Nanobody mutations against a Haloferacales PC4 domain protein

The target was the transcriptional coactivator p15 (PC4) C-terminal domain-containing protein from Haloferacales.

Target sequence: MEWTRNRSEEDLVEWTRADGYVTIRRRRRADGGWVVRLDRLYQAPEGSGYRRERVDDVESAERLVEAWKDEHGAAEEQSST

Starting nanobody, numbered sequentially: QLQLQESGPGLVKPSETLSLTCTVSGGPVIGNDVYNGWIRQPPGKGLEWIGHIQDGGLTLYNPSLENRVTISVDTSKNQFSLKLSSVTAADTAVYYCARIYINDDSPYPTYYRGQGTLVTVSS

Here is the predicted structure of the unmutated complex.
């Protein structure tokens, strides 16, 4: 399934999966580190499917983003509601 | 305590435009890390994402609908809106407005949804 880079700011980049149910963000923290976060949208808050990793540099954050696009690009991991 | 309320006609004729408004109370309609969006549920089917609008006016739409969908914000009325053009009977559904807030320090997003409004497409 395709991903759209729908937000691109200095300290925050976001990709949204074509069905609108999954986002991946990389965000720069105040301490200079980076957080990569995957969220499921428009679903009951259960904590399921949420991922969050801290890394030291933007290159590591970018590698996580690409890995997570590959891992979560297919609907078989979707909660139905 | 933030609340969402849908408003608009419950009956729309085929080929016309479905138009709904969501009024936000208890907080500003726009905000950092906020998505204001629309989902729908046709009778006997699952939820379908229509699209959302983020801060800065950034819109993103379901590819299956994108040629017919417009989502917009009116900050003076604290509302966001849906227009779906060229409707058919397949667009009959319960329509919900929804709002997502993502806080990096929370394990999952904060999710608000209106009570829903049935829109029937019929002659």
């Amino acid at each position: 399934m395709e991903w759209t880079r729908n937000r691109s700011e200095e300290d925050l980049v976001e990709w949204t999966r074509a069905d609108g149910y999954v986002t991946i963000r990389r965000r720069r923290r105040a301490d200079g580190g980076w957080v990569v976060r995957l969220d499921r949208l428009y679903q009951a808050p259960e904590g399921s499917g949420y991922r969050r990793e801290r890394v030291d540099d933007v290159e590591s954050a970018e590698r996580l983003v690409e890995a997570w696009k590959d891992e979560h690009g297919a609907a078989e991991e979707q909660s139905s509601t | 305590q933030l609340q969402l309320q849908e408003s608009g006609p419950g009956l729309v004729k085929p080929s016309e435009t479905l138009s709904l408004t969501c009024t936000v109370s208890g907080g500003p309609v726009i905000g950092n890390d906020v998505y204001n969006g629309w989902i729908r549920q046709p009778p006997g089917k699952g939820l379908e994402w229509i699209g959302h609008i983020q801060d800065g006016g950034l819109t993103l739409y379901n590819p299956s609908l994108e040629n017919r969908v417009t989502i917009s914000v009116d900050t003076s009325k604290n509302q966001f809106s849906l227009k779906l053009s060229s409707v058919t009977a397949a667009d009959t559904a319960v329509y919900y407005c929804a709002r997502i807030y993502i806080n990096d320090d929370s394990p999952y997003p904060t999710y608000y949804r209106g009570q829903g409004t049935l829109v029937t497409v019929s002659s």

Nothing was measured in a lab: the structures were predicted, and every effect was judged from the computed interface.

The first design combined p.Asp55Leu and p.Leu60Asp in CDR2 with p.Asn103Arg in CDR3. Asp55 had formed a salt bridge with target Arg7, Leu60 had rested on target Thr4, Asn6 and Thr16, and the Asn103 backbone had hydrogen-bonded to target Arg37. The mutations were predicted to render the binder far less potent than the starting reference. No reliable pose emerged, but losing a charge pair and partly burying a carboxylate could both have been costly.

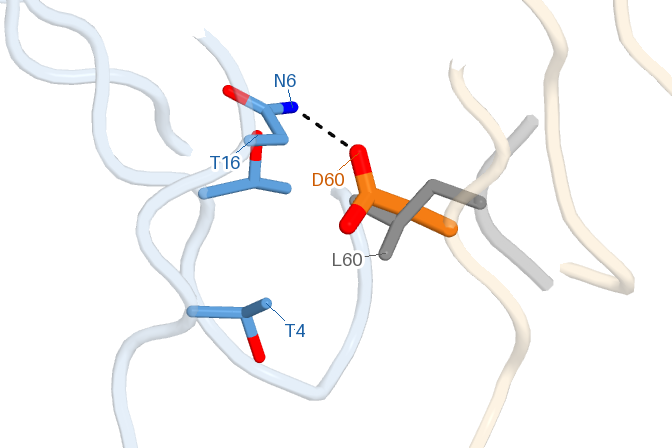
Binder p.Leu60Asp, with the old side chain gray, the new one orange, and target Thr4, Asn6 and Thr16 blue. Only one of the repeated predictions is pictured each time, with dashes for its possible hydrogen bonds; a bond that most other predictions lack is treated as absent in the text.

Next came p.Gln54Glu, p.Ala98Ile and p.Asp104Glu. Gln54 had hydrogen-bonded to target Asn6 and Glu14, Ala98 had touched target Tyr42, and Asp104 had paired with target Arg27 while its backbone bonded to Arg37 and Arg52. The design was flagged as probably looser than the reference in the prediction. Glu54 paired with target Arg7 and Glu104 kept the Arg27 bridge, but the pose shifted and binder Tyr35 lost target Glu14. An acid near Glu14 or added bulk against Tyr42 may have displaced the binder.

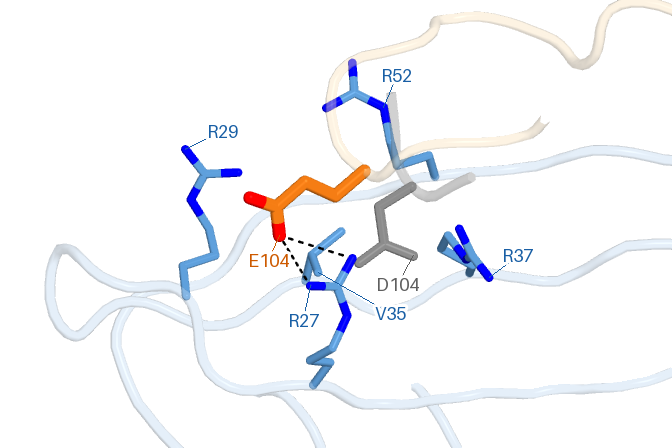
Binder p.Asp104Glu with target Arg27, Val35, Arg37 and Arg52.

Another design carried p.Tyr35Arg, p.Pro109Met and p.Tyr111Asp. Tyr35, in CDR1, had hydrogen-bonded to target Glu14 and Arg25. In CDR3, Pro109 had only grazed the target, and Tyr111 had lain against target Tyr42 and Gln43. In our computational screen, the set was predicted to weaken binding. The pose was uncertain, so repulsion between binder Arg35 and target Arg25 was only a guess.

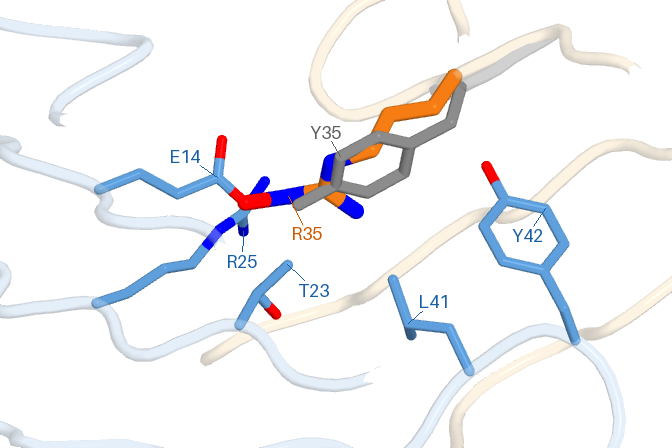
Binder p.Tyr35Arg with target Glu14, Arg25 and Leu41.

The mutations p.Tyr35Ser, p.Leu60Asp and p.Tyr111Phe replaced side chains that had leaned on target Glu14, Thr16 and Tyr42, respectively. This variant was predicted to bind worse. It could not be placed with confidence, and a charge at binder position 60 was again one plausible cause.

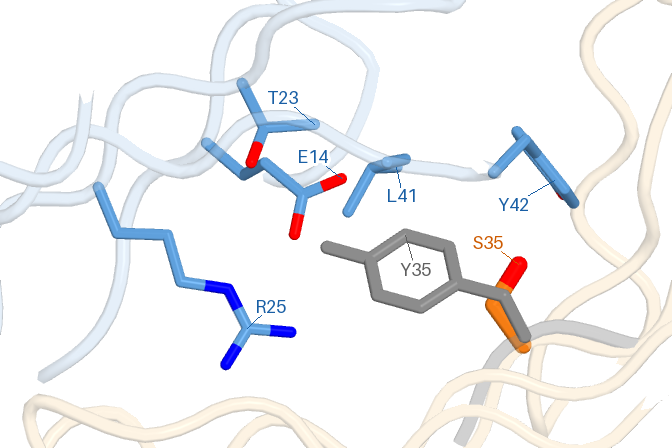
Binder p.Tyr35Ser, laid onto the reference pose, with target Glu14, Arg25 and Leu41.

Then came p.His52Thr, p.Ile100Glu and p.Ser106Gly. His52 had hydrogen-bonded to target Tyr42, Ile100 had covered target Leu41 and Tyr42, and the Ser106 backbone had bonded to target Arg37. With these mutations, the modelled association seemed to hold, and the reference stayed. Thr52 kept the hydrogen bond, while Glu100 kept the packing and bonded to the target Tyr42 backbone. New CDR3 contacts with target Arg52 and Arg54 may have offset CDR2 losses at target Asn6 and Arg7.

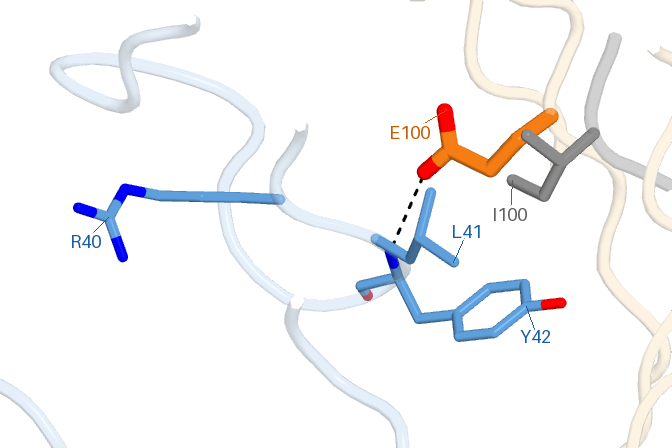
Binder p.Ile100Glu with target Arg40, Leu41 and Tyr42.

The following design joined p.Asp33Trp, p.Gln54His and p.Asn103Gln. Asp33, in CDR1, had bridged target Arg25 and Arg27, Gln54 had bonded to target Asn6 and Glu14, and Asn103 to target Arg37. The mutations were predicted to render the binder less potent. Trp33 lay on target Leu12 and Arg25, His54 met target Asn6 and Arg7, and Gln103 kept its backbone bond. The added packing probably did not repay the lost salt bridges.

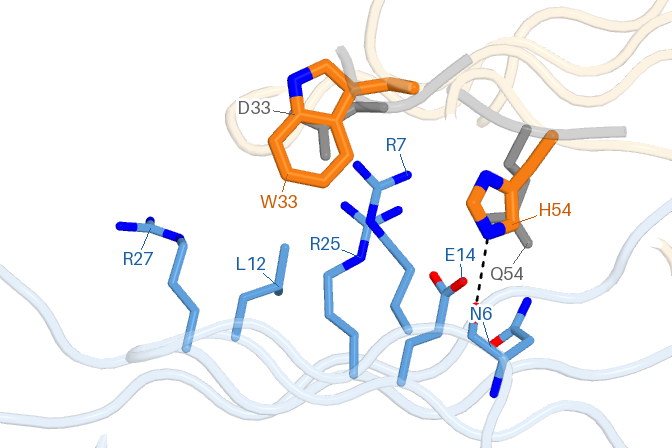
Binder p.Asp33Trp and p.Gln54His with target Asn6, Arg7, Leu12, Arg25 and Arg27.

The set p.Leu60Phe, p.Ile100Lys and p.Ile102Pro changed aliphatic contacts: Leu60 by target Thr16, Ile100 on target Leu41 and Tyr42, and Ile102 on target Arg25, Arg37 and Asp39. The prediction flagged it as probably much looser than the reference. No convincing pose formed. Lysine brought positive charge toward an arginine-rich face, and proline may have distorted CDR3.

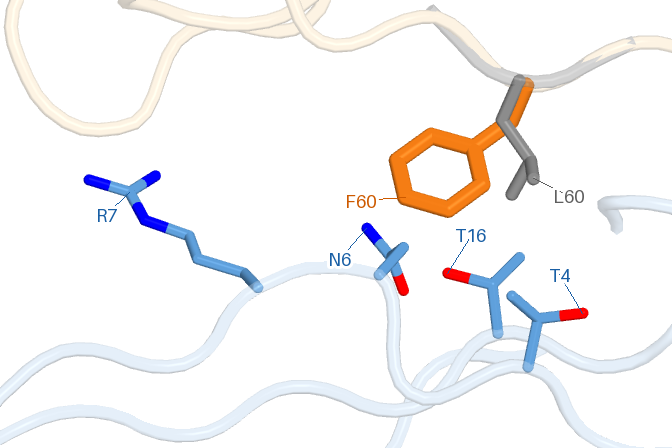
Binder p.Leu60Phe, laid onto the reference pose, with target Thr4, Asn6 and Thr16.

Next were p.Asp33Ala, p.Gln54His and p.Asp105Tyr. Asp33 had paired with target Arg25 and Arg27, Gln54 had bonded to target Asn6 and Glu14, and Asp105 had paired with target Arg29. In our screen, the combination was predicted to weaken binding greatly. Its placement was unreliable, plausibly because two acids facing the target's arginines had gone at once.

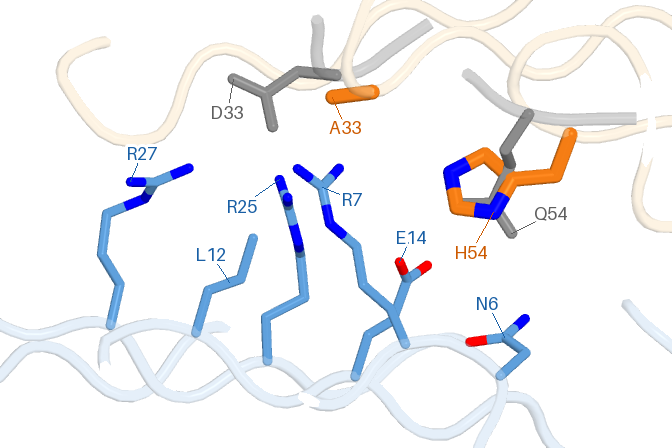
Binder p.Gln54His and p.Asp33Ala with target Asn6, Glu14, Arg25 and Arg27.

A further design carried p.Leu60Ile, p.Tyr108Ala and p.Tyr111Thr. Leu60 had touched target Thr4, Asn6 and Thr16, Tyr108 had brushed target Arg37 and Tyr50, and Tyr111 had met target Tyr42 and Gln43. The variant was predicted to bind worse. Ile60 no longer reached Thr4, Ala108 remained marginal, and Thr111 made no lasting contact. Binder Trp49 also lost its backbone bond to target Tyr21, so the interface had probably thinned in several places.

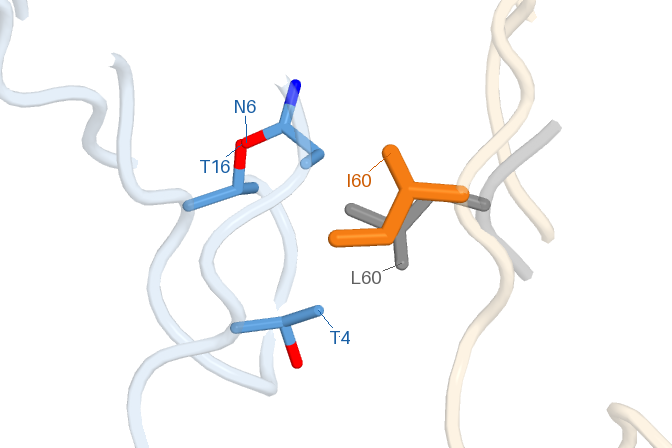
Binder p.Leu60Ile with target Thr4, Asn6 and Thr16.

The mutations p.His52Ile, p.Asp104Glu and p.Ser106Trp altered residues that had engaged target Tyr42, Arg27 and Arg37, respectively. With them, the modelled association seemed to deteriorate sharply. There was no trustworthy pose to inspect, but isoleucine could not supply the histidine's hydrogen bond, and tryptophan may have crowded CDR3.

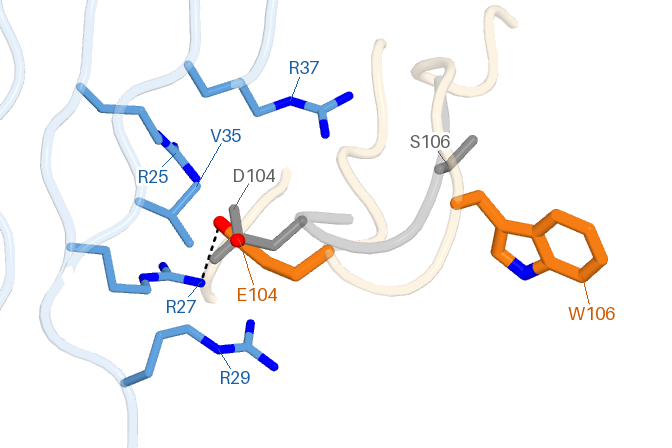
Binder p.Asp104Glu and p.Ser106Trp with target Arg27, Arg29 and Arg37.

Then came p.Leu58Arg, p.Leu60Phe and p.Asn103Ser. Leu58 had rested on target Asn6 and Arg7, Leu60 on the adjoining patch, and the Asn103 backbone had bonded to target Arg37. These were predicted to render the binder less potent. The pose was unresolved, though an arginine beside target Arg7 and a bulky ring at binder position 60 were both reasonable suspects.

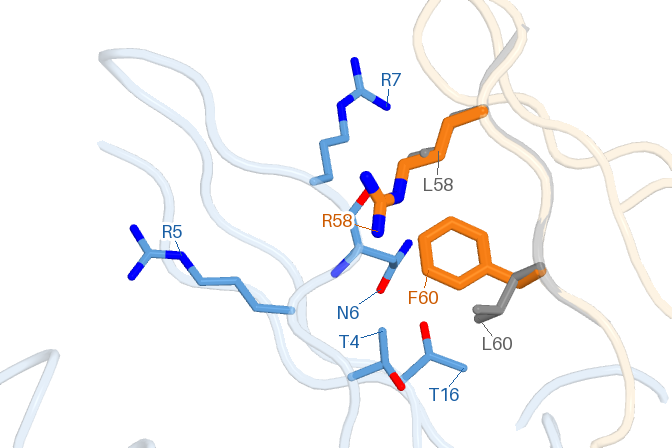
Binder p.Leu60Phe and p.Leu58Arg, laid onto the reference pose, with target Asn6, Arg7 and Thr16.

The next design combined p.Leu60Val, p.Pro107Gln and p.Tyr108Pro. Leu60 had covered target Thr4, Asn6 and Thr16, while Pro107 had sat on target Tyr50, which Tyr108 only skimmed. The prediction flagged it as probably tighter, and it became the reference. Val60 touched just Asn6, Pro108 took over the Tyr50 contact, and the Gln107 backbone bonded to target Arg37 as binder Asp104 let go of it. Moving the proline may have seated CDR3 better, although no mutation was tested alone.

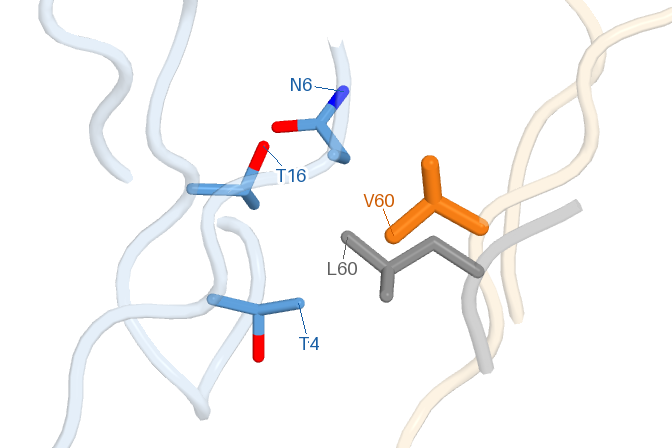
Binder p.Leu60Val with target Thr4, Asn6 and Thr16.

On that background came p.Tyr35Arg, p.Asp55Lys and p.Asp104Leu. Tyr35 had bonded to target Glu14 and Arg25, Asp55 had paired with target Arg7, and Asp104 with target Arg25 and Arg27. In our screen, the set was predicted to weaken binding severely. No dependable pose remained. Every mutation made the binder more positive, which probably suited those arginines poorly.

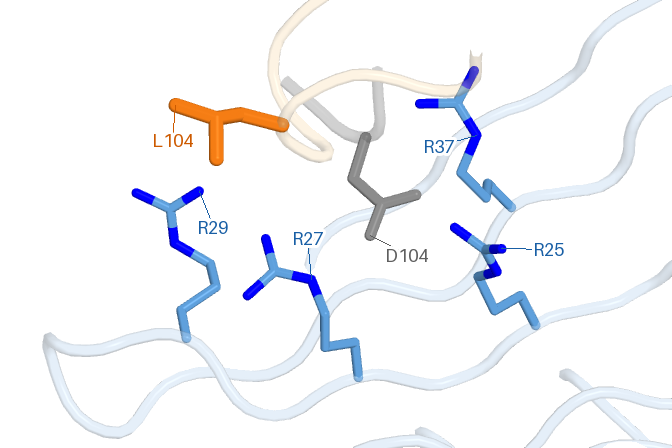
Binder p.Asp104Leu with target Arg25, Arg27, Arg29 and Arg37.

Another design joined p.Gly56Asn, p.Ser106Ala and p.Tyr111Asp. Gly56 had lacked a stable contact, Ser106 had grazed target Arg37 and Tyr50, and Tyr111 had lain on target Tyr42 and Gln43. The variant was predicted to bind better and became the reference. Asn56 hydrogen-bonded to target Glu9, Ala106 touched target Arg52, and Asp111 bonded to the target Tyr42 backbone. These gains apparently outweighed lost salt bridges to target Arg25 and Arg29, suggesting that p.Tyr111Asp had earlier been let down by its companions or background.

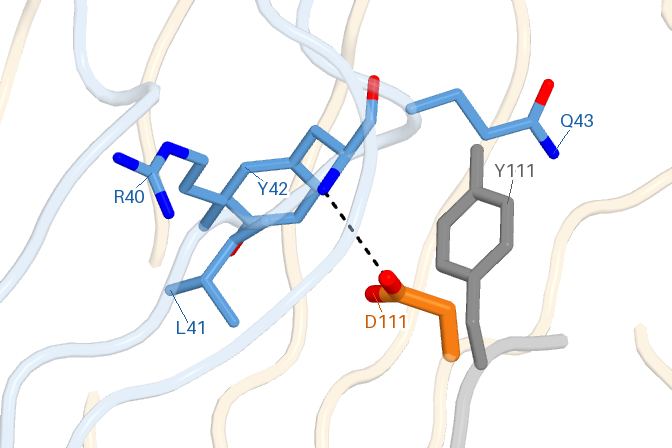
Binder p.Tyr111Asp with target Arg40, Leu41, Tyr42 and Gln43.

Next were p.Val34Thr, p.Tyr35Ile and p.Leu58Thr. Of the old residues, only Tyr35 had held steady contacts in this reference, hydrogen-bonding to target Arg7, Glu14 and Arg25. With these mutations, the modelled association seemed to hold, and the reference stayed. Ile35 scarcely reached the target, Thr58 touched target Asn6, and binder Gln54 regained a bond to target Glu14. The tyrosine's hydrogen bonds thus appeared dispensable or readily compensated.

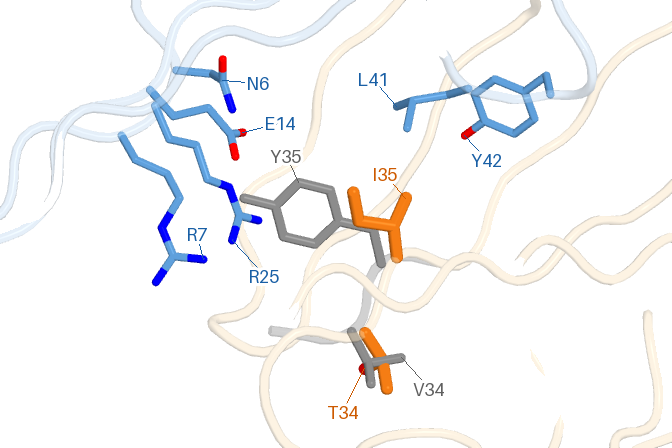
Binder p.Tyr35Ile and p.Val34Thr with target Arg7, Glu14 and Arg25.

In CDR3, p.Pro108Glu and p.Thr110Ser were combined with the reversion p.Asp111Tyr. Pro108 had rested on target Tyr50, Thr110 had no regular partner, and Asp111 had bonded to the target Tyr42 backbone. The mutations were predicted to render the binder less potent. Glu108 and Tyr111 still touched Tyr50 and Tyr42, but that backbone bond was gone, as was the one between binder Asn103 and target Arg37. Losing proline's rigidity may also have loosened the loop.

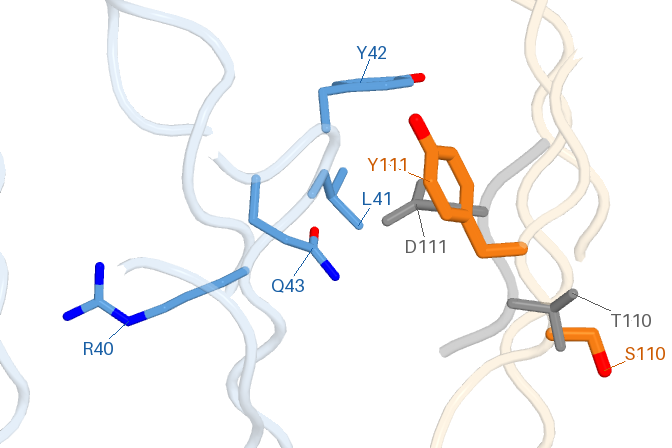
Binder p.Asp111Tyr and p.Thr110Ser with target Leu41, Tyr42 and Gln43.

Then came p.Asn32Arg, p.Tyr35Ile and p.Gln54Ile. Asn32, in CDR1, had made no persistent contact, Tyr35 had bonded to target Arg7, Glu14 and Arg25, and Gln54 had met target Asn6 and Arg7. The prediction flagged the design as probably tighter, and it became the reference. Arg32 formed salt bridges with target Glu9 and Asp11, lay on Leu12, and bonded through its backbone to Arg7 and Arg25. Ile54 rested on target Arg7, Ile35 made only glancing contact, and binder Asn56 lost target Glu9. The arginine looked the likeliest contributor despite the like charge of nearby Arg7, but it was not isolated.

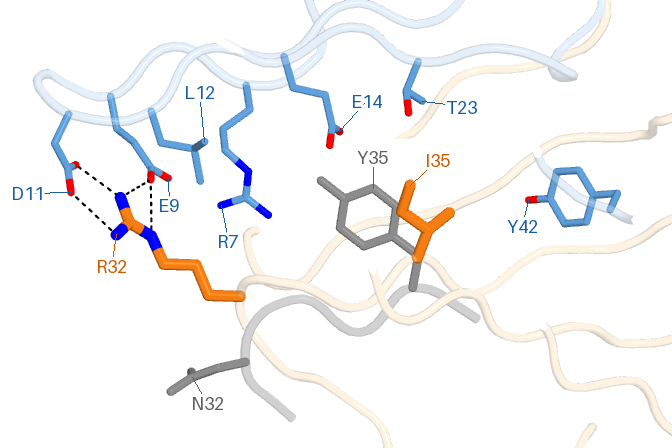
Binder p.Tyr35Ile and p.Asn32Arg with target Arg7, Glu9, Asp11, Leu12 and Glu14.

The mutations p.Ile54Tyr, p.Ala106Leu and p.Pro108Val followed. Ile54 had leaned on target Arg7, while the Ala106 backbone and the Pro108 ring had engaged target Tyr50. In our screen, they were predicted to weaken binding greatly. Tyr54 hydrogen-bonded to target Asn6 and Glu14, the Leu106 backbone bonded to target Arg37, and Val108 still touched Tyr50. Binder Arg32, however, lost target Glu9 and Leu12, so the larger side chains may have gained local contacts at the expense of the overall fit.

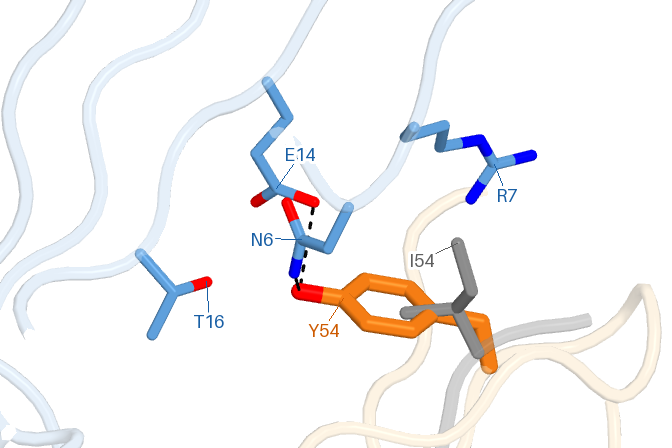
Binder p.Ile54Tyr with target Asn6, Arg7, Glu14 and Thr16.

The best design carried p.Asn32Arg, p.Tyr35Ile, p.Gln54Ile, p.Gly56Asn, p.Leu60Val, p.Ser106Ala, p.Pro107Gln, p.Tyr108Pro and p.Tyr111Asp. It was predicted to bind far better than the start, with a confidently modelled interface.

Final sequence: QLQLQESGPGLVKPSETLSLTCTVSGGPVIGRDVINGWIRQPPGKGLEWIGHIIDNGLTVYNPSLENRVTISVDTSKNQFSLKLSSVTAADTAVYYCARIYINDDAQPPTDYRGQGTLVTVSS

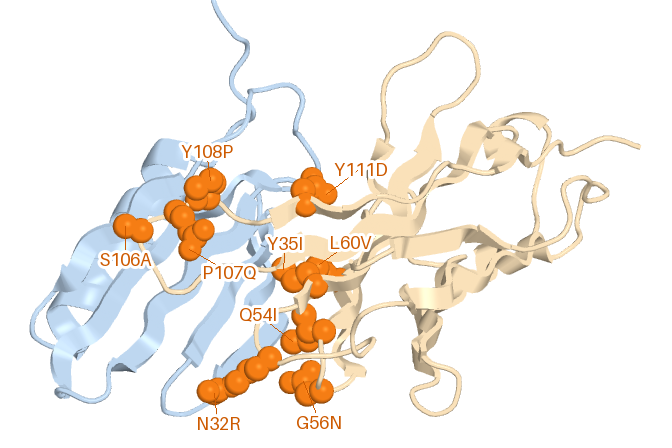
The whole final complex, with the target pale blue, the binder pale orange, and side chains that differ from the start as orange spheres.

Because mutations always came in groups, the preference at each position remained an inference. The predictions favored binder acids facing the target's arginines: Asp33 against Arg25 and Arg27, Asp55 against Arg7, and Asp104 against Arg27 and Arg29. Added positive charge was favored only at binder position 32, within reach of target Glu9 and Asp11. Around target Tyr42, the favored binder packed Ile39, Trp49, Ala98 and Ile100 and offered hydrogen bonds from His52, Asp111 and Arg113. It placed aliphatic Ile54 on target Arg7 and compact Val60 on target Thr4, Asn6 and Thr16. Its CDR3 laid Ile102 on target Arg25 and Arg37 and presented backbone to target Arg37, Tyr50 and Arg52, with a small residue at 106 and proline at 108.

The predictions disfavored designs that removed the acids at binder positions 33, 55 or 104, added positive charge at 35, 55, 58, 100 or 103, put aspartate at 60, placed aromatic rings at 54 or 60, or added bulk at 106.